# Editing an antibody Fv against a DUF2442 domain-containing protein

The target, a DUF2442 domain-containing protein from Caldilineaceae: MLLHVTSVEVLDDFRLYVHFNNGEAGIADLMPELYGEVFEPLRNPDLFRKVYLTSRTIEWPNGADFAPEYLLSLVQNQEQVKA

The starting Fv, numbered sequentially along each chain: VH: QVQLQQPGAELVKPGASVKLSCKASGYDFANHYMNWVKQRPGQGLEWIGNIYPGADIINYNERFKSKATLTVDTSSSTAYMQLSSLTSDDSAVYYCARLGATRKSNGYWGQGTLVTVSA VL: EIVMTQAAPSVPVTPGESVSISCRSSKSLLVSRIDDLLYWFLQRPGQSPQLLIYRASNRASGVPDRFSGSGSGTAFTLRISRVEAEDVGVYYCLQDLDPPYTFGAGTKLELK

A model of the two together, with the target as the first chain:
Amino acid sequence: MLLHVTSVEVLDDFRLYVHFNNGEAGIADLMPELYGEVFEPLRNPDLFRKVYLTSRTIEWPNGADFAPEYLLSLVQNQEQVKA
Amino acid sequence: QVQLQQPGAELVKPGASVKLSCKASGYDFANHYMNWVKQRPGQGLEWIGNIYPGADIINYNERFKSKATLTVDTSSSTAYMQLSSLTSDDSAVYYCARLGATRKSNGYWGQGTLVTVSA
Amino acid sequence: EIVMTQAAPSVPVTPGESVSISCRSSKSLLVSRIDDLLYWFLQRPGQSPQLLIYRASNRASGVPDRFSGSGSGTAFTLRISRVEAEDVGVYYCLQDLDPPYTFGAGTKLELK
Repeated sequence: MLLHVTSVEVLDDFRLYVHFNNGEAGIADLMPELYGEVFEPLRNPDLFRKVYLTSRTIEWPNGADFAPEYLLSLVQNQEQVKA
Repeated sequence: QVQLQQPGAELVKPGASVKLSCKASGYDFANHYMNWVKQRPGQGLEWIGNIYPGADIINYNERFKSKATLTVDTSSSTAYMQLSSLTSDDSAVYYCARLGATRKSNGYWGQGTLVTVSA
Repeated sequence: EIVMTQAAPSVPVTPGESVSISCRSSKSLLVSRIDDLLYWFLQRPGQSPQLLIYRASNRASGVPDRFSGSGSGTAFTLRISRVEAEDVGVYYCLQDLDPPYTFGAGTKLELK
């Protein structure tokens, strides 16, 4: 099955609520990811909130994106922390 | 098609200043860092600094902070670097570049401008 | 400032052989659990640098699959299998974890 993101909602503190085509959903904490030339600019909340859905994943206006599989791993880590 | 266009050469005198241009096309200029890199003949690459045009954020390598000034003109999608108080040590090729990459976007380099400082 | 070290200034190779080029950083480049902010560039004679590998192991679009990147943390390797004449040039590693961004001194690939 080709994993893809089906929806994204911006939360506070550089977090997203994401859904996947495999029925999984949850919080992806992106604060630890915001380094380097491409991702560091997302520390500006005005740019961070401009995330949008593509055919497979999410993307920002500066071209930053994540593999759907990586986003799922972040969601799964967050659920373990809450449980 | 991303392009970074730089003039091929500049001949300048010691003590003068030069303003190098980098005209960008094929991408959203305001939302990407533009980097400047120095390469002396037969030598390696040195990062000078970068500028984020949309938020006017500028980062300098401390070694170049008194030598280089980075600016942009967002209406023409052009980045500029001014080099001041030129000496023979400033004779080099200067590149503009986007260094970061994603799955959808490569890094891109201009062809470089050869600056020759000659009395 | 993060120091990038490419210990070999040059590597001779016979066409068709495989070679590896090493790069070490003075600080871990690993962000979160899977992203190392390490890049490999090739500069062919008379040309601008060209991106080969981004984030340690991801091949840039249009780069032949005989180029691969590996490593994590502070030690990284670029491997070139079945070297061709067009692969001649200087290979640089780069980190973009913390400004100032820094390059290794370069490793020149030379045909024997």

All structures and binding effects described here are computational predictions, not measurements.

## 1. Light-chain 34 and 96

Changing light-chain isoleucine 34 to leucine and aspartate 96 to glycine leaves predicted binding about the same. In CDR-L1, Leu34 loses the isoleucine's contact with target Tyr70. In CDR-L3, Asp96 lies against target Gly36 and hydrogen-bonds to the backbone of Glu37, whereas glycine only grazes them. These contacts appear dispensable in this combination, and the starting design remains the template.

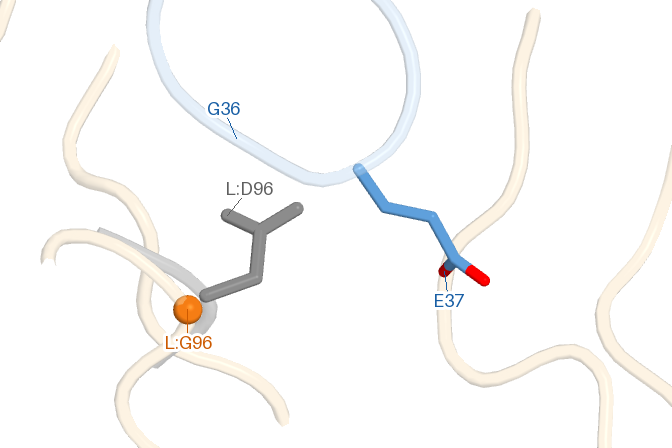
Light-chain aspartate 96 to glycine beside target Gly36 and Glu37, with the old side chain gray, the new one orange and target residues blue. Throughout, dashed lines are the polar contacts of just the one model drawn; a bond that most other predictions lack is treated as absent in the text.

## 2. Light-chain 33 and 101

With light-chain arginine 33 to serine and tyrosine 101 to histidine, predicted binding again holds level. Arg33 only skims target Ser73 and Asn77, and serine skims Tyr70 instead, so little is at stake there. His101 gives up the tyrosine's packing against target Glu37 without an evident net cost.

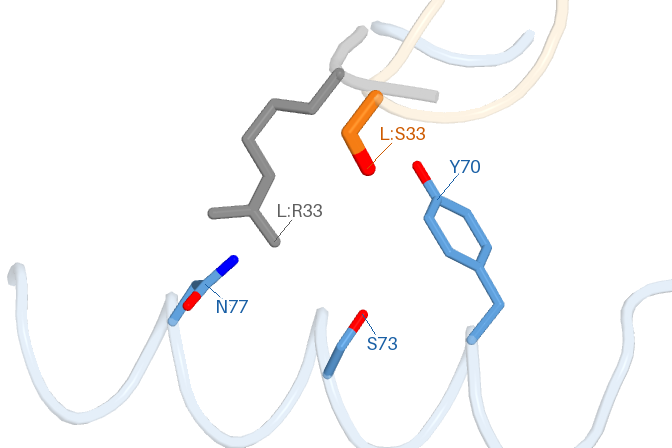
Light-chain arginine 33 to serine, with target Tyr70, Ser73 and Asn77.

## 3. Heavy-chain 57 and light-chain 32

The variant combining heavy-chain isoleucine 57 to tryptophan with light-chain serine 32 to arginine is predicted to bind far more tightly. Ile57 in CDR-H2 makes no lasting contact, but the broad indole reaches target Pro41, Arg43 and Asn44. Neighboring heavy-chain Tyr52 also picks up Asn44.

Light-chain Ser32 hydrogen-bonds to target Glu33 and Tyr70. Arginine instead bonds to the backbone of Glu33 and Tyr35 and lies against Glu33, Phe39, Phe66 and Tyr70. Both edits plausibly bury more surface, though this variant cannot divide the credit. It becomes the template.

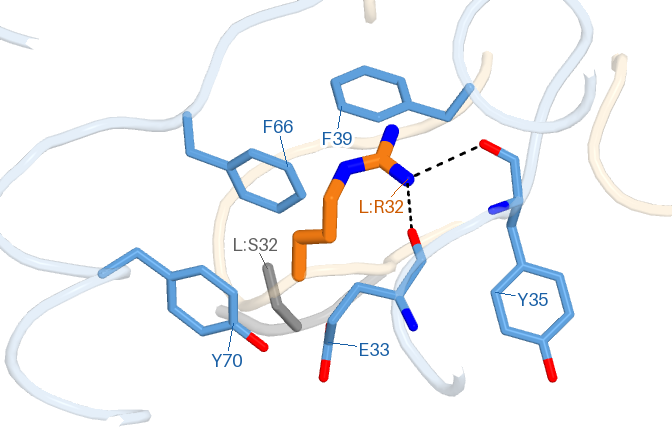
Light-chain serine 32 to arginine among target Glu33, Tyr35, Phe39, Phe66 and Tyr70, with the old binder superposed on the new pose.

## 4. Heavy-chain 31 and light-chain 33

Heavy-chain asparagine 31 to isoleucine, together with light-chain arginine 33 to glycine, tightens predicted binding. In the template, Asn31 of CDR-H1 touches only target Leu47, while isoleucine spans Leu47, Pro61 and Asn62. A branched hydrocarbon is a natural partner for leucine and proline, which may outweigh Gly33 pulling back from target Tyr70 and heavy-chain Tyr52 losing its hydrogen bond to Asn44. Both edits carry forward.

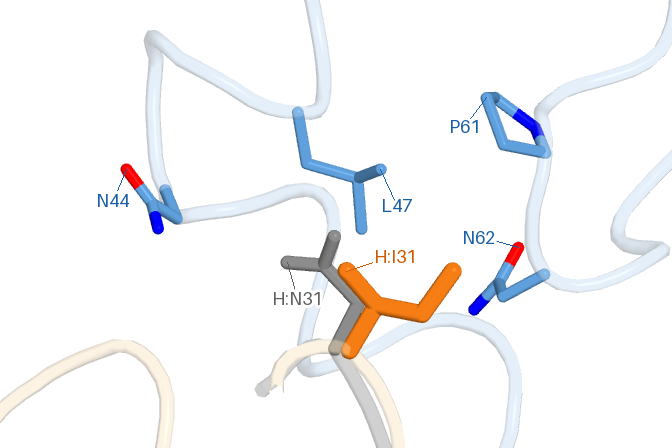
Heavy-chain asparagine 31 to isoleucine, with target Asn44, Leu47, Pro61 and Asn62.

## 5. Light-chain 32

Light-chain arginine 32 to glycine makes no appreciable difference to predicted binding. The hydrogen bonds to the target backbone and the aromatic packing disappear, leaving only glancing contact with Glu33 and Tyr70. The contacts do not explain this tolerance, but it suggests that heavy-chain Trp57 supplies much of the gain in variant 3. The template keeps Arg32.

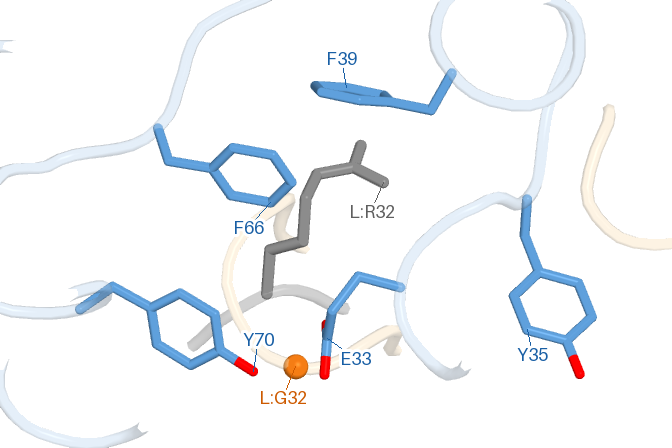
Light-chain arginine 32 to glycine, with target Glu33, Tyr35, Phe39, Phe66 and Tyr70.

## 6. Heavy-chain 31

Changing heavy-chain isoleucine 31 to glutamine gives a variant predicted to bind more weakly. Glutamine keeps target Leu47 but lets go of Pro61 and Asn62, just the pattern seen with the asparagine it resembles. This single edit shows that Ile31 contributes, probably because its nonpolar shape fits the patch better than an amide does.

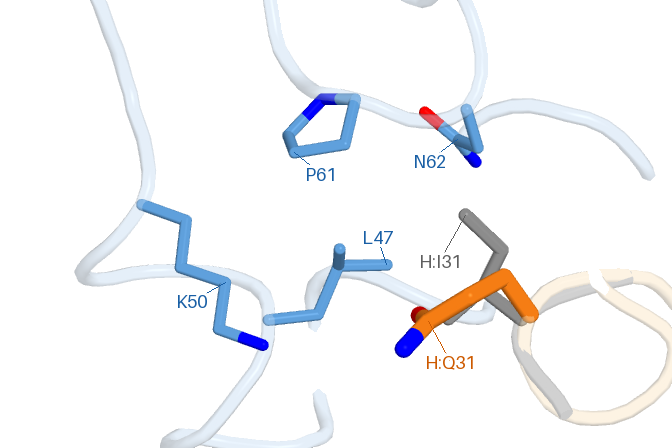
Heavy-chain isoleucine 31 to glutamine, with target Leu47, Lys50, Pro61 and Asn62.

## 7. Heavy-chain 31 and 52

Heavy-chain isoleucine 31 to valine plus tyrosine 52 to asparagine weakens predicted binding. Valine, one carbon shorter, keeps target Leu47 and Asn62 but misses Pro61. The Tyr52 ring rests on target Pro41 and Asn44, whereas asparagine scarcely reaches the proline. Both edits remove packing, and either could be responsible.

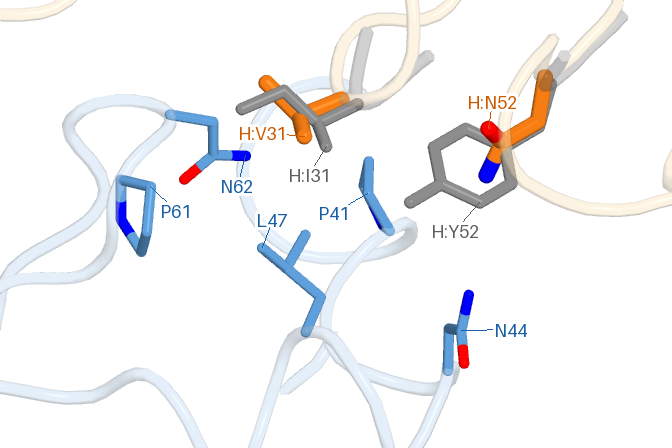
Heavy-chain isoleucine 31 to valine and tyrosine 52 to asparagine, with target Pro41, Asn44, Leu47, Pro61 and Asn62.

## 8. Light-chain 96

With light-chain aspartate 96 to arginine, the Fv is predicted to bind far more weakly. A positive charge near target Glu37 might look attractive, but no reliable pose emerges, so the new contacts are unknown. Aspartate sits right against the target backbone at Gly36 and Glu37, where a long side chain may simply lack room.

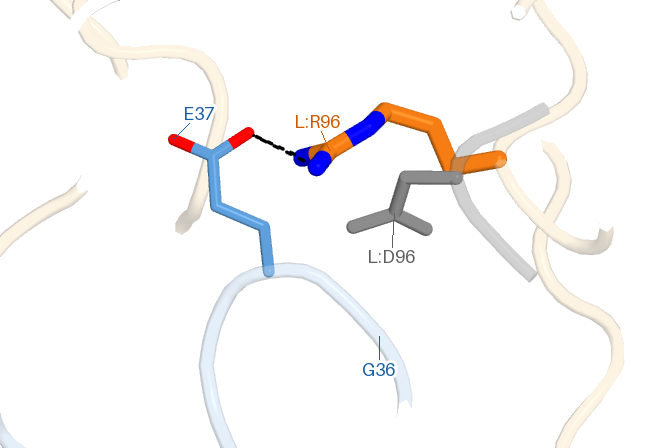
Light-chain aspartate 96 to arginine, with target Gly36 and Glu37.

## 9. Heavy-chain 35 and 52

Predicted binding falls sharply when heavy-chain asparagine 35 to tyrosine is paired with tyrosine 52 to leucine. The small amide of Asn35 hydrogen-bonds to target Glu37, while the tyrosine only presses against it. Leu52 retains target Pro41 but loses Asn44. Depriving an enclosed carboxylate of a donor is probably costly, although the two edits are not separated.

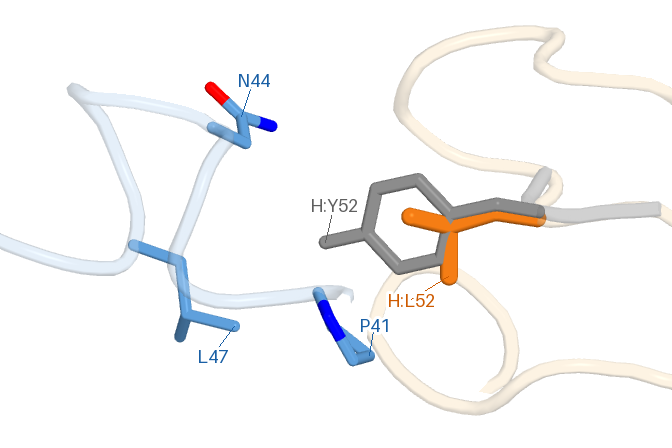
Heavy-chain tyrosine 52 to leucine, with target Pro41, Asn44 and Leu47.

## 10. Light-chain 33 and 96

The variant with light-chain glycine 33 to leucine and aspartate 96 to histidine is predicted to bind much more weakly. Leu33 restores packing on target Tyr70. His96 contacts and hydrogen-bonds to target Glu37, but loses the aspartate's hold on Gly36 and the Glu37 backbone. Given the arginine result, I suspect bulk at 96, though Leu33 may share the blame.

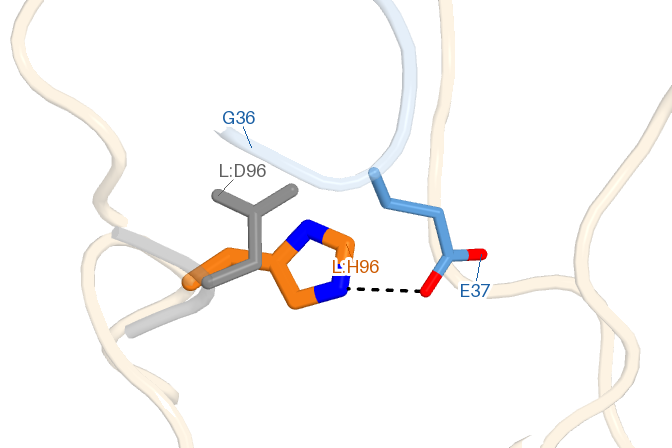
Light-chain aspartate 96 to histidine, with target Gly36 and Glu37.

## 11. Light-chain 37 and 98

Light-chain leucine 37 to valine and aspartate 98 to tryptophan leave predicted binding essentially unchanged. The shorter valine loses target Tyr35, and Trp98 takes it up from a previously idle position. Target Glu37 also trades partners, losing the backbone of heavy-chain Leu99 and Gly100 but gaining heavy-chain Asn50. The exchanges seem to balance, and the template stands.

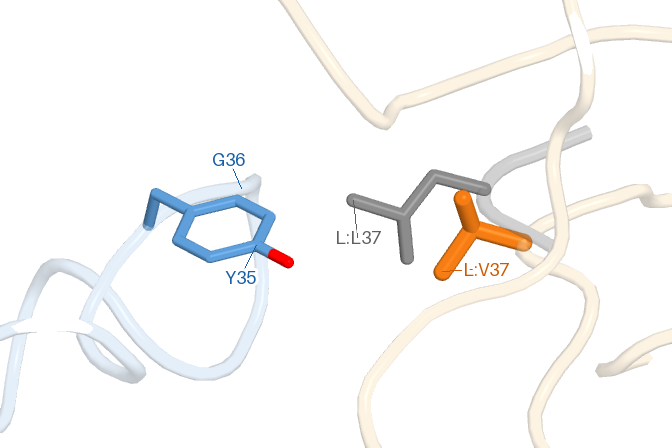
Light-chain leucine 37 to valine, with target Tyr35 and Gly36.

## 12. Light-chain 31 and 101

Combining light-chain valine 31 to tyrosine with tyrosine 101 to phenylalanine yields far weaker predicted binding. Tyr31 still meets target Tyr35, but adjacent light-chain Arg32 loses its bonds to the target backbone and its contact with Phe39. Phe101, lacking the hydroxyl, withdraws from target Glu37.

Neither loss is a sufficient explanation, since Gly32 and His101 give up similar contacts without penalty. The ring at 31 may crowd CDR-L1, or Glu37 may tolerate a nonpolar neighbor poorly.

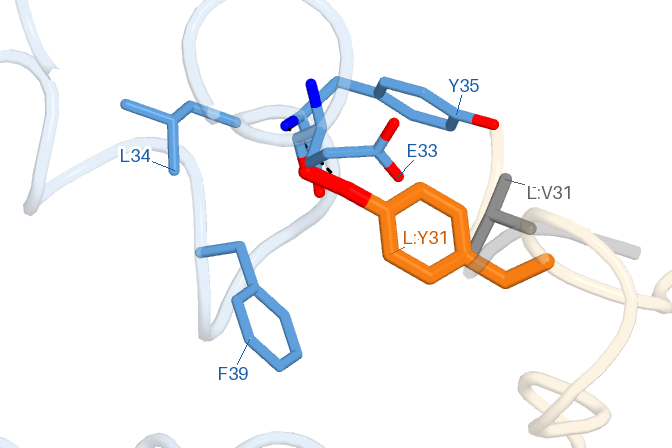
Light-chain valine 31 to tyrosine, with target Glu33, Leu34, Tyr35 and Phe39.

## 13. Heavy-chain 106 and light-chain 32

Heavy-chain asparagine 106 to glutamine with light-chain arginine 32 to glycine has little effect on predicted binding. Neither amide at 106 engages the target. Gly32 sheds the arginine's contacts, this time forming a hydrogen bond from its own backbone to target Tyr70. The side chain again looks optional.

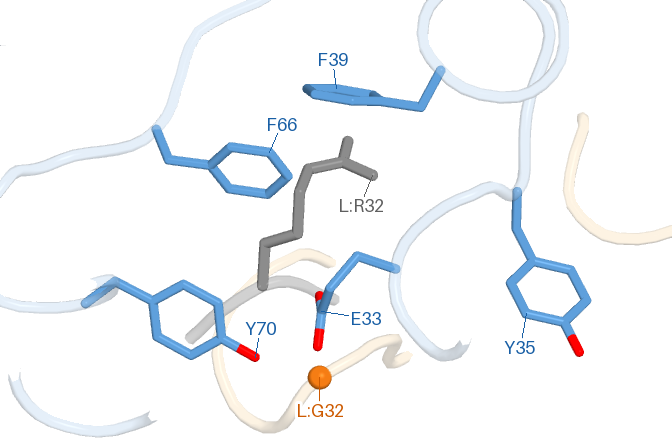
Light-chain arginine 32 to glycine, with target Glu33, Tyr35, Phe39, Phe66 and Tyr70.

## 14. Light-chain 32

After light-chain arginine 32 to tyrosine, the Fv is predicted to bind about as tightly as the template. Of the arginine's target partners, the ring keeps only Tyr70. Light-chain Ile34 takes over Glu33 and Phe39, suggesting that the loop can cover this surface in several ways.

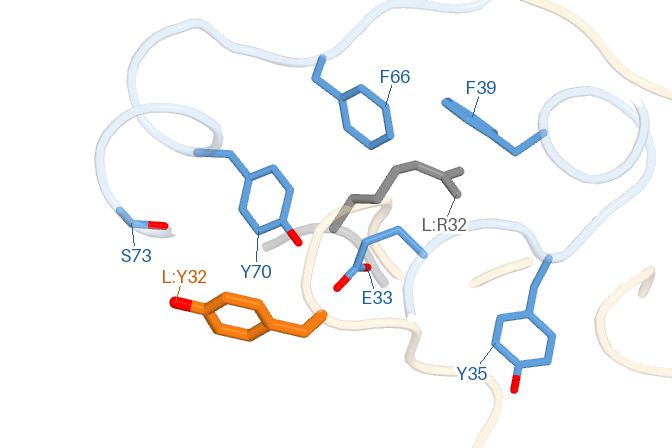
Light-chain arginine 32 to tyrosine, with target Glu33, Tyr35, Phe39, Phe66, Tyr70 and Ser73.

## 15. Light-chain 31 and 32

Predicted binding stays level with light-chain valine 31 to methionine and arginine 32 to tryptophan. The flexible methionine keeps target Tyr35 and adds Glu33. Tryptophan reproduces the arginine's packing, and its indole can still donate a hydrogen bond, here to the target Glu33 backbone. With no net gain, neither edit is kept.

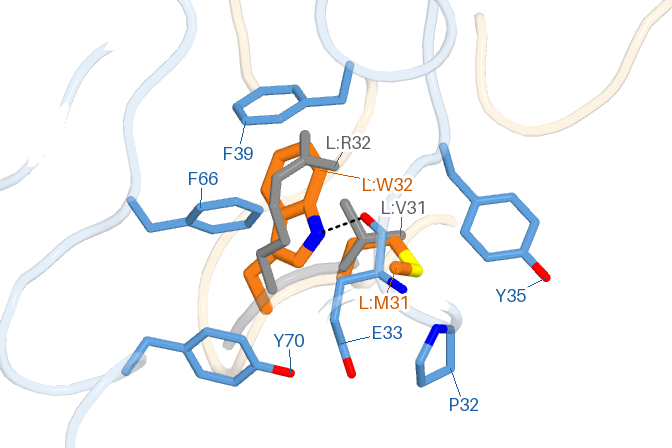
Light-chain valine 31 to methionine and arginine 32 to tryptophan, with target Pro32, Glu33, Tyr35, Phe39, Phe66 and Tyr70.

## 16. Heavy-chain 100 and light-chain 96

Heavy-chain glycine 100 to glutamine and light-chain aspartate 96 to tyrosine make a variant predicted to bind far more weakly. Gln100 preserves the backbone bond to target Glu37 and adds packing on Glu37 and Val38. Tyr96 also bonds to Glu37 but leaves Gly36, while light-chain Leu37 and Leu97 both lose target Tyr35. Added bulk from either side probably keeps the target loop from seating properly.

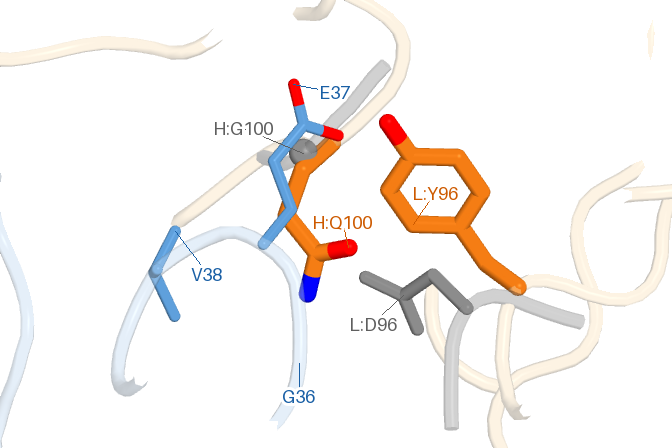
Heavy-chain glycine 100 to glutamine and light-chain aspartate 96 to tyrosine, with target Gly36, Glu37 and Val38.

## 17. Light-chain 55

With light-chain arginine 55 to phenylalanine, the Fv is predicted to bind more tightly. In CDR-L2, the arginine has no persistent target contact, and phenylalanine only brushes target Phe39. The new interactions arise in CDR-H3: heavy-chain Thr102 and Ser105 hydrogen-bond to the target backbone at Gly63 and Asn62, respectively, and Lys104 rests on Gly63. The effect is probably indirect, perhaps because removing a positive charge lets this basic loop settle. The edit is kept.

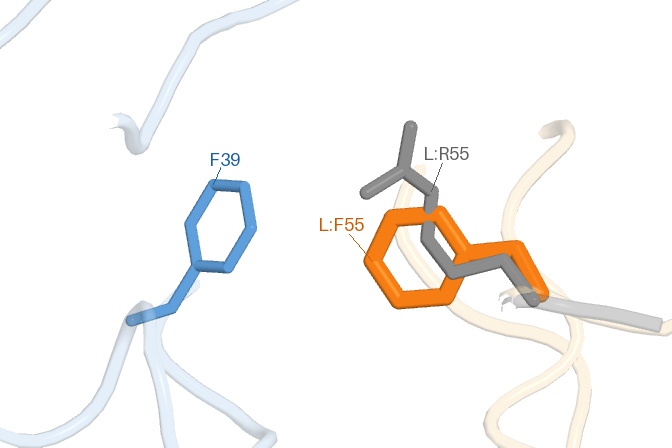
Light-chain arginine 55 to phenylalanine, with target Phe39.

## The resulting design and what the target favors

Variant 17 is the best overall, predicted to bind far more tightly than the starting Fv, with a confidently modelled interface. It carries the edits to heavy-chain Ile31 and Trp57 and light-chain Arg32, Gly33 and Phe55.

Its sequence: VH: QVQLQQPGAELVKPGASVKLSCKASGYDFAIHYMNWVKQRPGQGLEWIGNIYPGADWINYNERFKSKATLTVDTSSSTAYMQLSSLTSDDSAVYYCARLGATRKSNGYWGQGTLVTVSA VL: EIVMTQAAPSVPVTPGESVSISCRSSKSLLVRGIDDLLYWFLQRPGQSPQLLIYFASNRASGVPDRFSGSGSGTAFTLRISRVEAEDVGVYYCLQDLDPPYTFGAGTKLELK

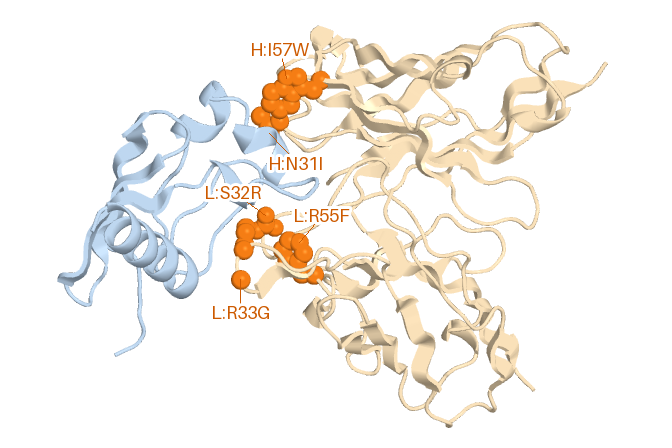
The final complex, with the target pale blue, the binder pale orange and side chains that differ from the start as orange spheres.

The predictions favor a close, polar fit around target Glu37, provided by heavy-chain Asn35 and the backbone of Leu99 and Gly100, with Tyr33 and light-chain Tyr101 alongside. Light-chain 96 should stay small: aspartate and glycine are tolerated, while every variant with a larger residue fares far worse.

Around this center they favor nonpolar coverage: isoleucine at heavy-chain 31 for target Leu47 and Pro61, aromatics at heavy-chain 52 and 57 for Pro41 through Asn44, and light-chain leucines against Tyr35. Phenylalanine is preferred to arginine at light-chain 55. Heavy-chain Arg103 pairs with target Asp65, though no variant tests it, and light-chain 32 accepts very different side chains.

The predictions argue against amides at heavy-chain 31 and added bulk around target Gly36 and Glu37, even when it brings a hydrogen bond. Smaller residues at heavy-chain 52 and tyrosine at light-chain 31 are also suspect, though seen only in paired edits.